# Reading a minibinder's interface with RNase HI

The surface we are looking at belongs to RNase HI from Bacteroidota: a patch of neighboring helices and an adjoining loop, where acidic side chains mix with nonpolar ones. Over it lies an 83-residue helical minibinder. Every structure and binding outcome here comes from computation, and nothing has been measured.

Our target: MKGEICASSPPTGGVRGLFIDGSVNNHLKVGYGAALLLSENEYSLLNLKERIVIQKFVDTSSTKLELQTFIWAIEELVDSAQKVVIYTDSQNIIGLPGRRKTLEENDFHSKKGKLLNHHALYLEFFEVLDSIDCEFVKVKGHKVGRDKDFIDDIFSMVDRAARKAIRDLN

Our starting binder: MAEEFDAKRYFQVFSRLRSRYRRGEPVSDADVERVLRIVEEGDRLLAALIAAAGGKDPRLNVRARRVKRQIERARKLLAKVRQ

Each trial makes its swaps in the best binder so far, which we will call the working design.

## F11T/R59F

We begin with binder F11, on helix 1, which rests against target I74, E75 and S80, and binder R59, on helix 3, which leans on target L123. Compared with the working design, F11T/R59F is predicted to bind worse.

F59 adds target D107 and F108, but T11 keeps only S80, and nearby hydrogen bonds to the target's backbone disappear. Losing the ring at position 11 may outweigh the gain, though we cannot separate the swaps.

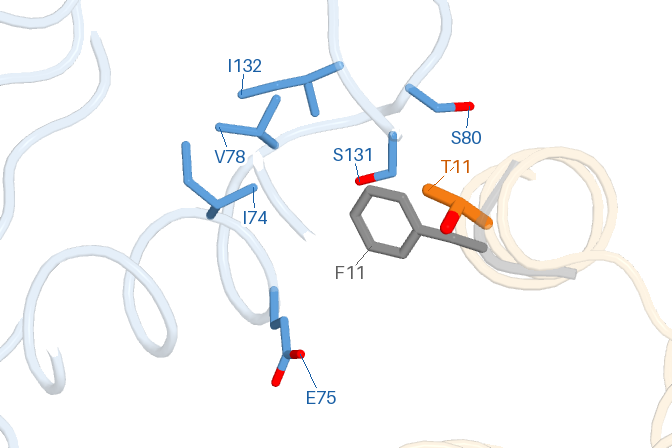
F11T near target I74, E75 and S80, with the old side chain gray, the new one orange and target residues blue. In every panel, a dashed line is a polar contact in that particular model; a bond that most other predictions lack is treated as absent in the text.

## Q12K

Next door, binder Q12 just grazes target S80. Carrying Q12K, the binder roughly matches the working design in modelled binding.

K12 makes a backbone hydrogen bond with S80, while binder F11 trades target E75 for I132. These shifts seem to add up to little, and we keep the glutamine.

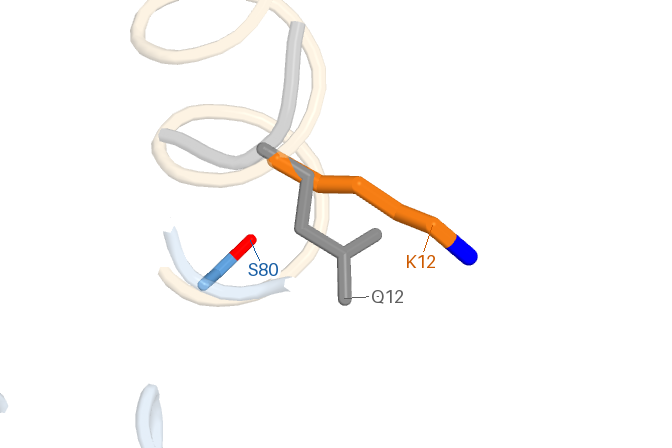
Q12K beside target S80.

## R69S

On helix 3, binder R69 forms salt bridges with target E75 and E124. Modelling suggests that with R69S the binder loses a great deal of affinity.

The variant cannot be placed reliably on the target. A short, neutral serine presumably cannot replace a long, positive side chain linking two target helices.

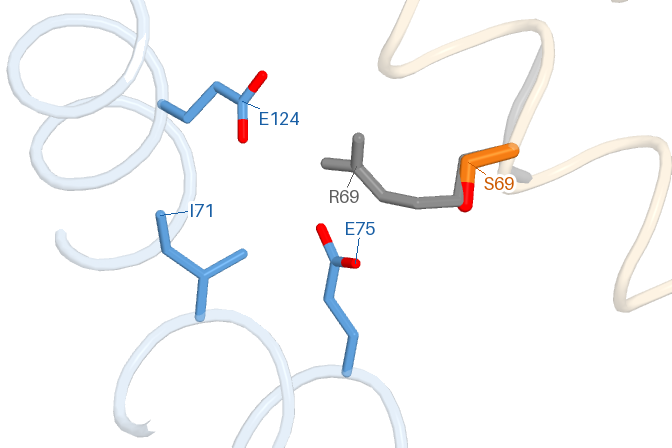
R69S laid onto the earlier design's pose, with target I71, E75 and E124.

## Q12Y/R66Y

Binder Q12 brushes target S80, while R66, on helix 3, pairs with target E75 and E127, hydrogen-bonds to E127's backbone and touches V128. For Q12Y/R66Y, the predicted interface is weaker.

Y12 skims target S80 and A81, and Y66 merely rests on E127. Binder Q70 picks up a hydrogen bond to target E75, but that probably cannot repay the lost salt bridges.

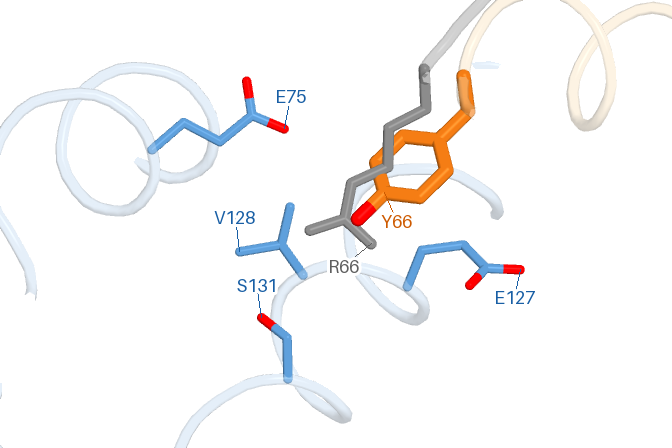
R66Y among target E75, E127, V128 and S131.

## M1S/A47P

Neither binder M1, at the chain's start, nor A47, in helix 2, has a lasting contact with the target. Introducing M1S/A47P improves the computed affinity, and this becomes our working design.

The new residues also stay off the target, but binder P58 now meets target H119. Proline restricts the backbone and might shift how helix 3 is presented, although the contacts settle neither the cause nor which swap matters.

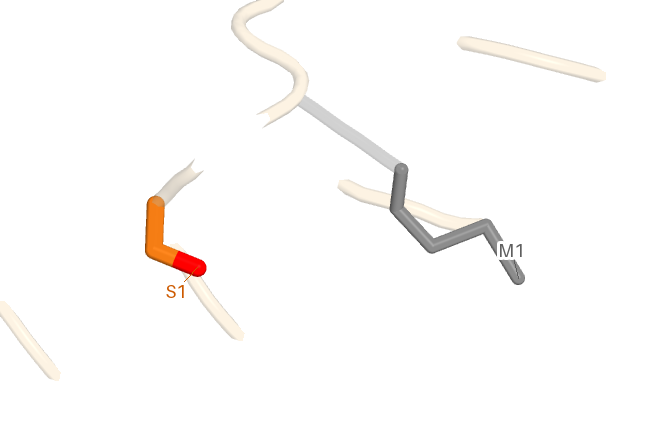
M1S, with the old binder laid onto the new pose and no target residue near enough to draw.

## F11K/Q12I

Binder F11 now nestles among target I74, E75, S80 and S131, with Q12 at the edge of S80. Set against the working design, F11K/Q12I is predicted to bind far worse.

No dependable pose emerges. Both replacements of F11 remove an aromatic ring from a partly nonpolar site, which suggests that the ring matters, but each comes with a second swap.

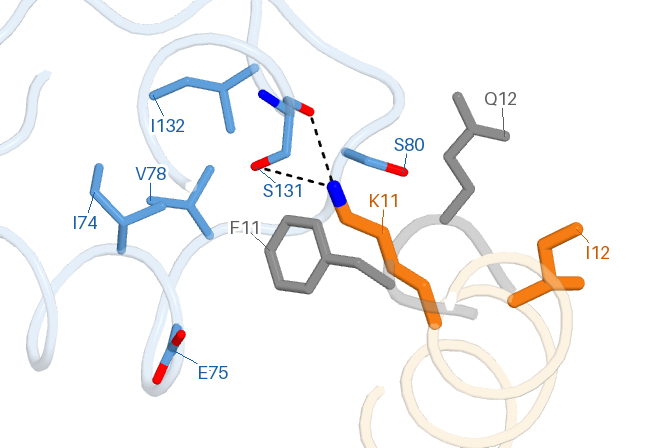
F11K and Q12I near target I74, E75, S80 and S131.

## R59V/R73W

On helix 3, binder R59 touches target L123, and R73 makes salt bridges with target E75 and E76. With R59V/R73W, the binder falls far short of the working design in modelled binding.

Its placement is too uncertain for us to read contacts. One plausible cost is that bulky, neutral tryptophan offers those glutamates no countercharge.

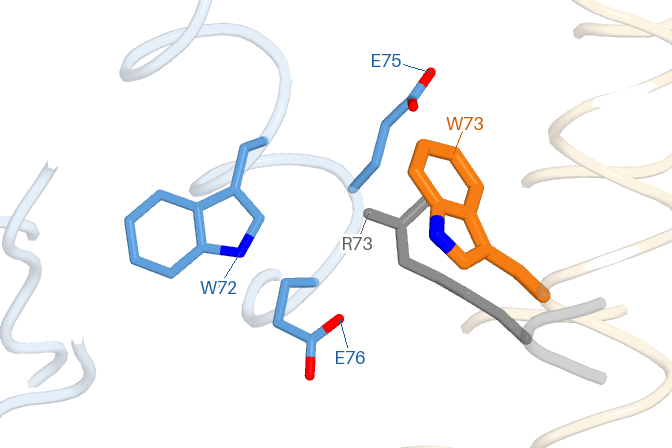
R73W beside target W72, E75 and E76.

## Y10F

Binder Y10 sits on helix 1 without consistently touching the target. Modelling suggests that Y10F gains affinity, so we carry it forward.

F10 makes no regular target contact either, so the interface does not explain this. Removing the hydroxyl might help the binder's own packing.

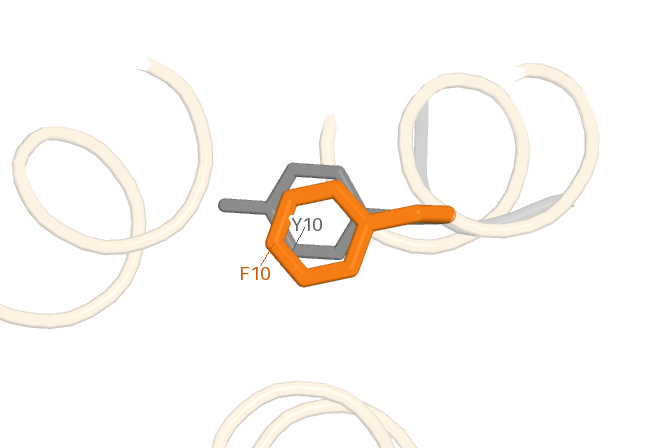
Y10F, with no target residue close enough to show.

## D43E/P58V

Binder D43, in helix 2, lies off the interface, while P58, in helix 3, touches target H119. The D43E/P58V interface is predicted to bind better, and both swaps join the working design.

E43 stays off the target, whereas V58 spreads across H119, A120 and L123. A branched hydrocarbon plausibly suits this largely nonpolar patch, though E43 could contribute indirectly.

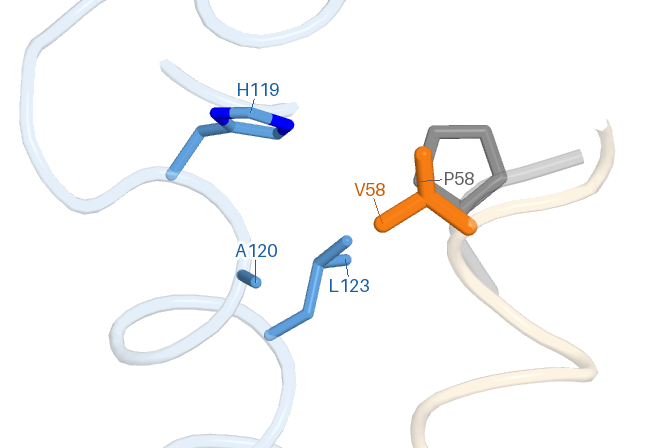
P58V against target H119, A120 and L123.

## R18D

From helix 1, binder R18 hydrogen-bonds to the backbone of target E75, E76 and V78 and lies against E76 and L77. Introducing R18D severely compromises the expected affinity.

D18 hardly reaches E76. Arginine can donate hydrogen bonds to the carbonyls exposed at a helix's end; aspartate cannot, and its charge is probably repelled here.

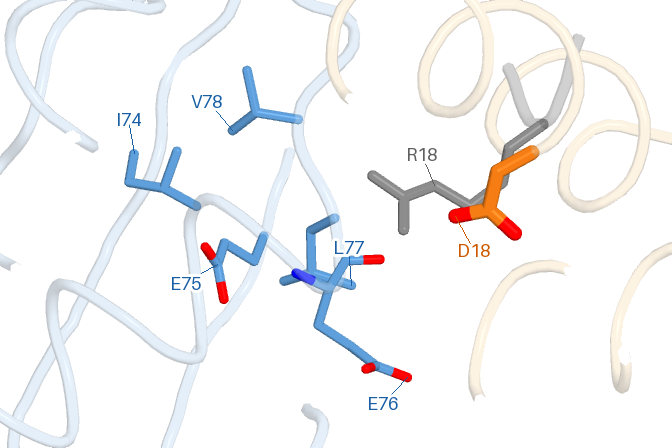
R18D near target E75, E76, L77 and V78.

## D31E

Binder D31, on helix 2, has no stable partner on the target. Compared with the working design, D31E is about equivalent in predicted binding.

E31 keeps the charge and likewise finds no partner, which may be why little changes. We stay with aspartate.

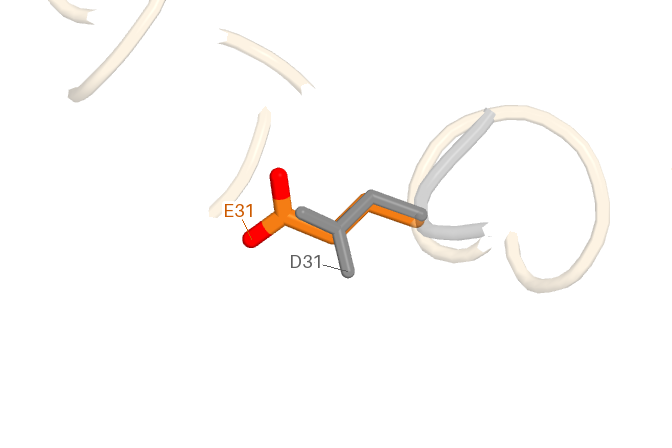
D31E, with no target residue within drawing range.

## Q12K/R73E

We return to binder Q12, lightly touching target S80, and R73, paired with target E75 and E76. Carrying Q12K/R73E, the binder trails the working design by a wide margin in computed binding.

K12 only grazes S80, and E73 puts a negative charge beside target E76. Since Q12K alone made little difference in an earlier design, the charge reversal is the likely cause.

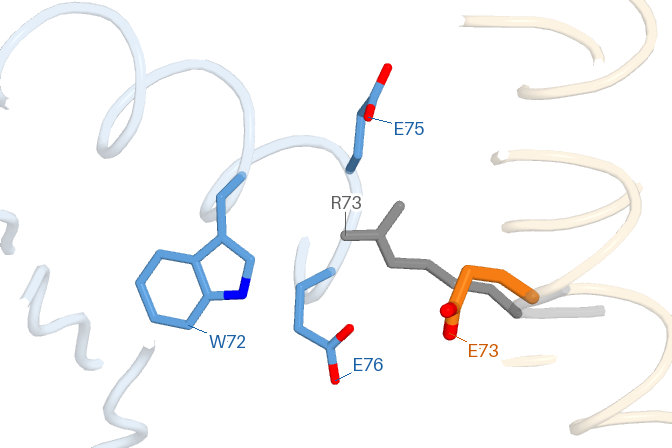
R73E facing target W72, E75 and E76.

## S15R/R22K

On helix 1, binder S15 rests on target D79 and hydrogen-bonds to S80, while R22 holds target E76 through a salt bridge and a backbone hydrogen bond. Modelling suggests that S15R/R22K costs much of the affinity.

R15 still touches D79 but bonds to target V78's backbone instead of S80. K22 scarcely reaches E76, and binder K8 and F11 lose contacts too. Arginine may crowd the loop, lysine may be too short, or both.

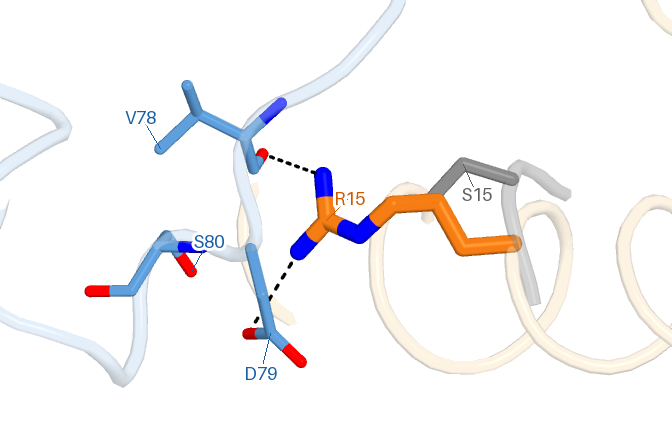
S15R near target V78, D79 and S80, with the old binder laid onto the new pose.

## Q12D/S15D

At that same loop, binder Q12 skims target S80, and S15 engages both D79 and S80. For Q12D/S15D, the modelled interface binds far worse.

D12 loses touch, D15 sits close to the negative target D79, and binder K8 and F11 again shed contacts. Repulsion may be nudging helix 1 out of place.

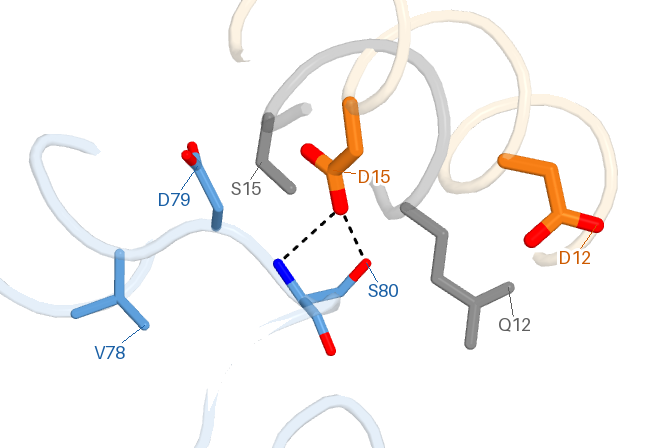
S15D and Q12D by target V78, D79 and S80.

## K8Y/R73N

Binder K8, on helix 1, bonds to target D130's backbone and touches S131, while R73 pairs with target E75 and E76. Introducing K8Y/R73N lowers the predicted affinity.

Y8 lies across target E127, D130 and S131 without that hydrogen bond, and N73 has no lasting contact. The added packing apparently cannot replace the polar interactions.

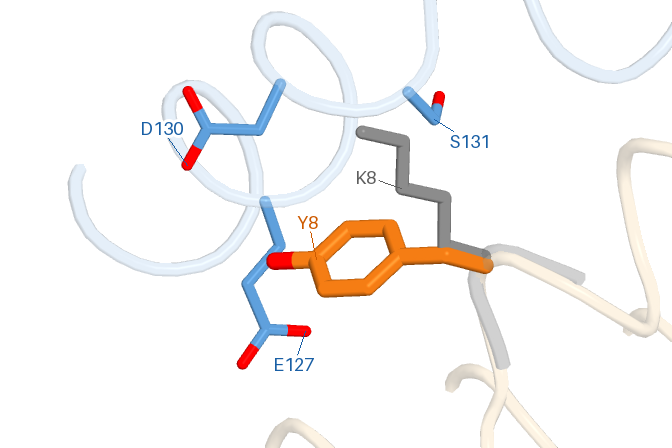
K8Y alongside target E127, D130 and S131.

## R59L/Q70W

On helix 3, binder R59 leans on target L123, and Q70 brushes target E75. Weighed against the working design, R59L/Q70W is predicted to bind far worse.

L59 keeps L123 and W70 settles against E75. Elsewhere, binder R18, V62 and R66 lose contacts with target L77, L123 and S131, respectively. The tryptophan's bulk may disturb the fit, but neither swap is tested alone.

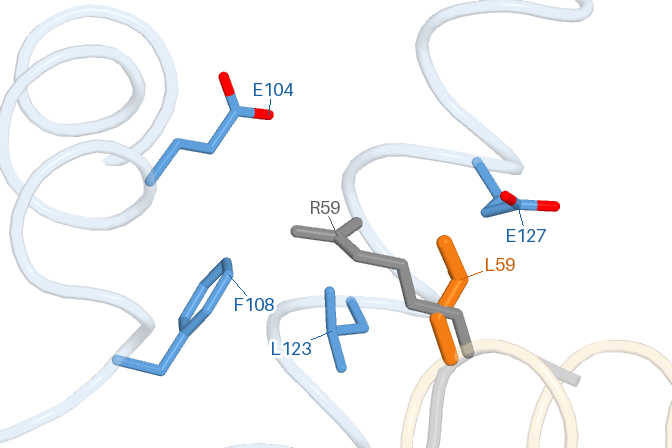
R59L among target E104, F108, L123 and E127.

## M1S/Y10F/D43E/A47P/P58V

The best design overall carries these five swaps. It is predicted to bind far better than the start, and its interface is modelled with confidence.

Its sequence: SAEEFDAKRFFQVFSRLRSRYRRGEPVSDADVERVLRIVEEGERLLPALIAAAGGKDVRLNVRARRVKRQIERARKLLAKVRQ

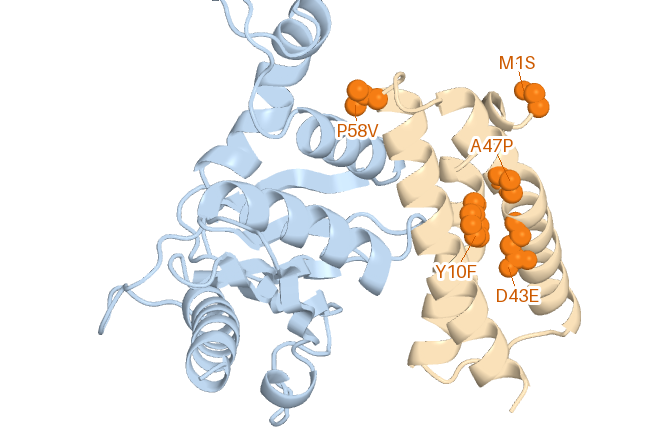
The whole final complex, with the target pale blue, the binder pale orange and the changed side chains as orange spheres.

So what does this target want? The predictions favor long, positive side chains facing its glutamates: binder R66, R69 and R73 around target E75, with R22 and R73 at E76, R65 and R69 at E124, and R63 at E127. On helix 1, they favor arginine at 18 for the target's backbone and, judging from paired swaps, an aromatic ring at 11 and a small, neutral hydrogen-bonding residue at 15. Compact nonpolar residues at binder 58 and 62 appear to suit the patch around target A120 and L123.

The predictions argue against acidic residues at binder 15, 18 and 73, against serine at 69, and tentatively against bulk at 15 and 70. They favor preserving the central contacts while exploring the rim and positions away from the target, where all the retained swaps lie.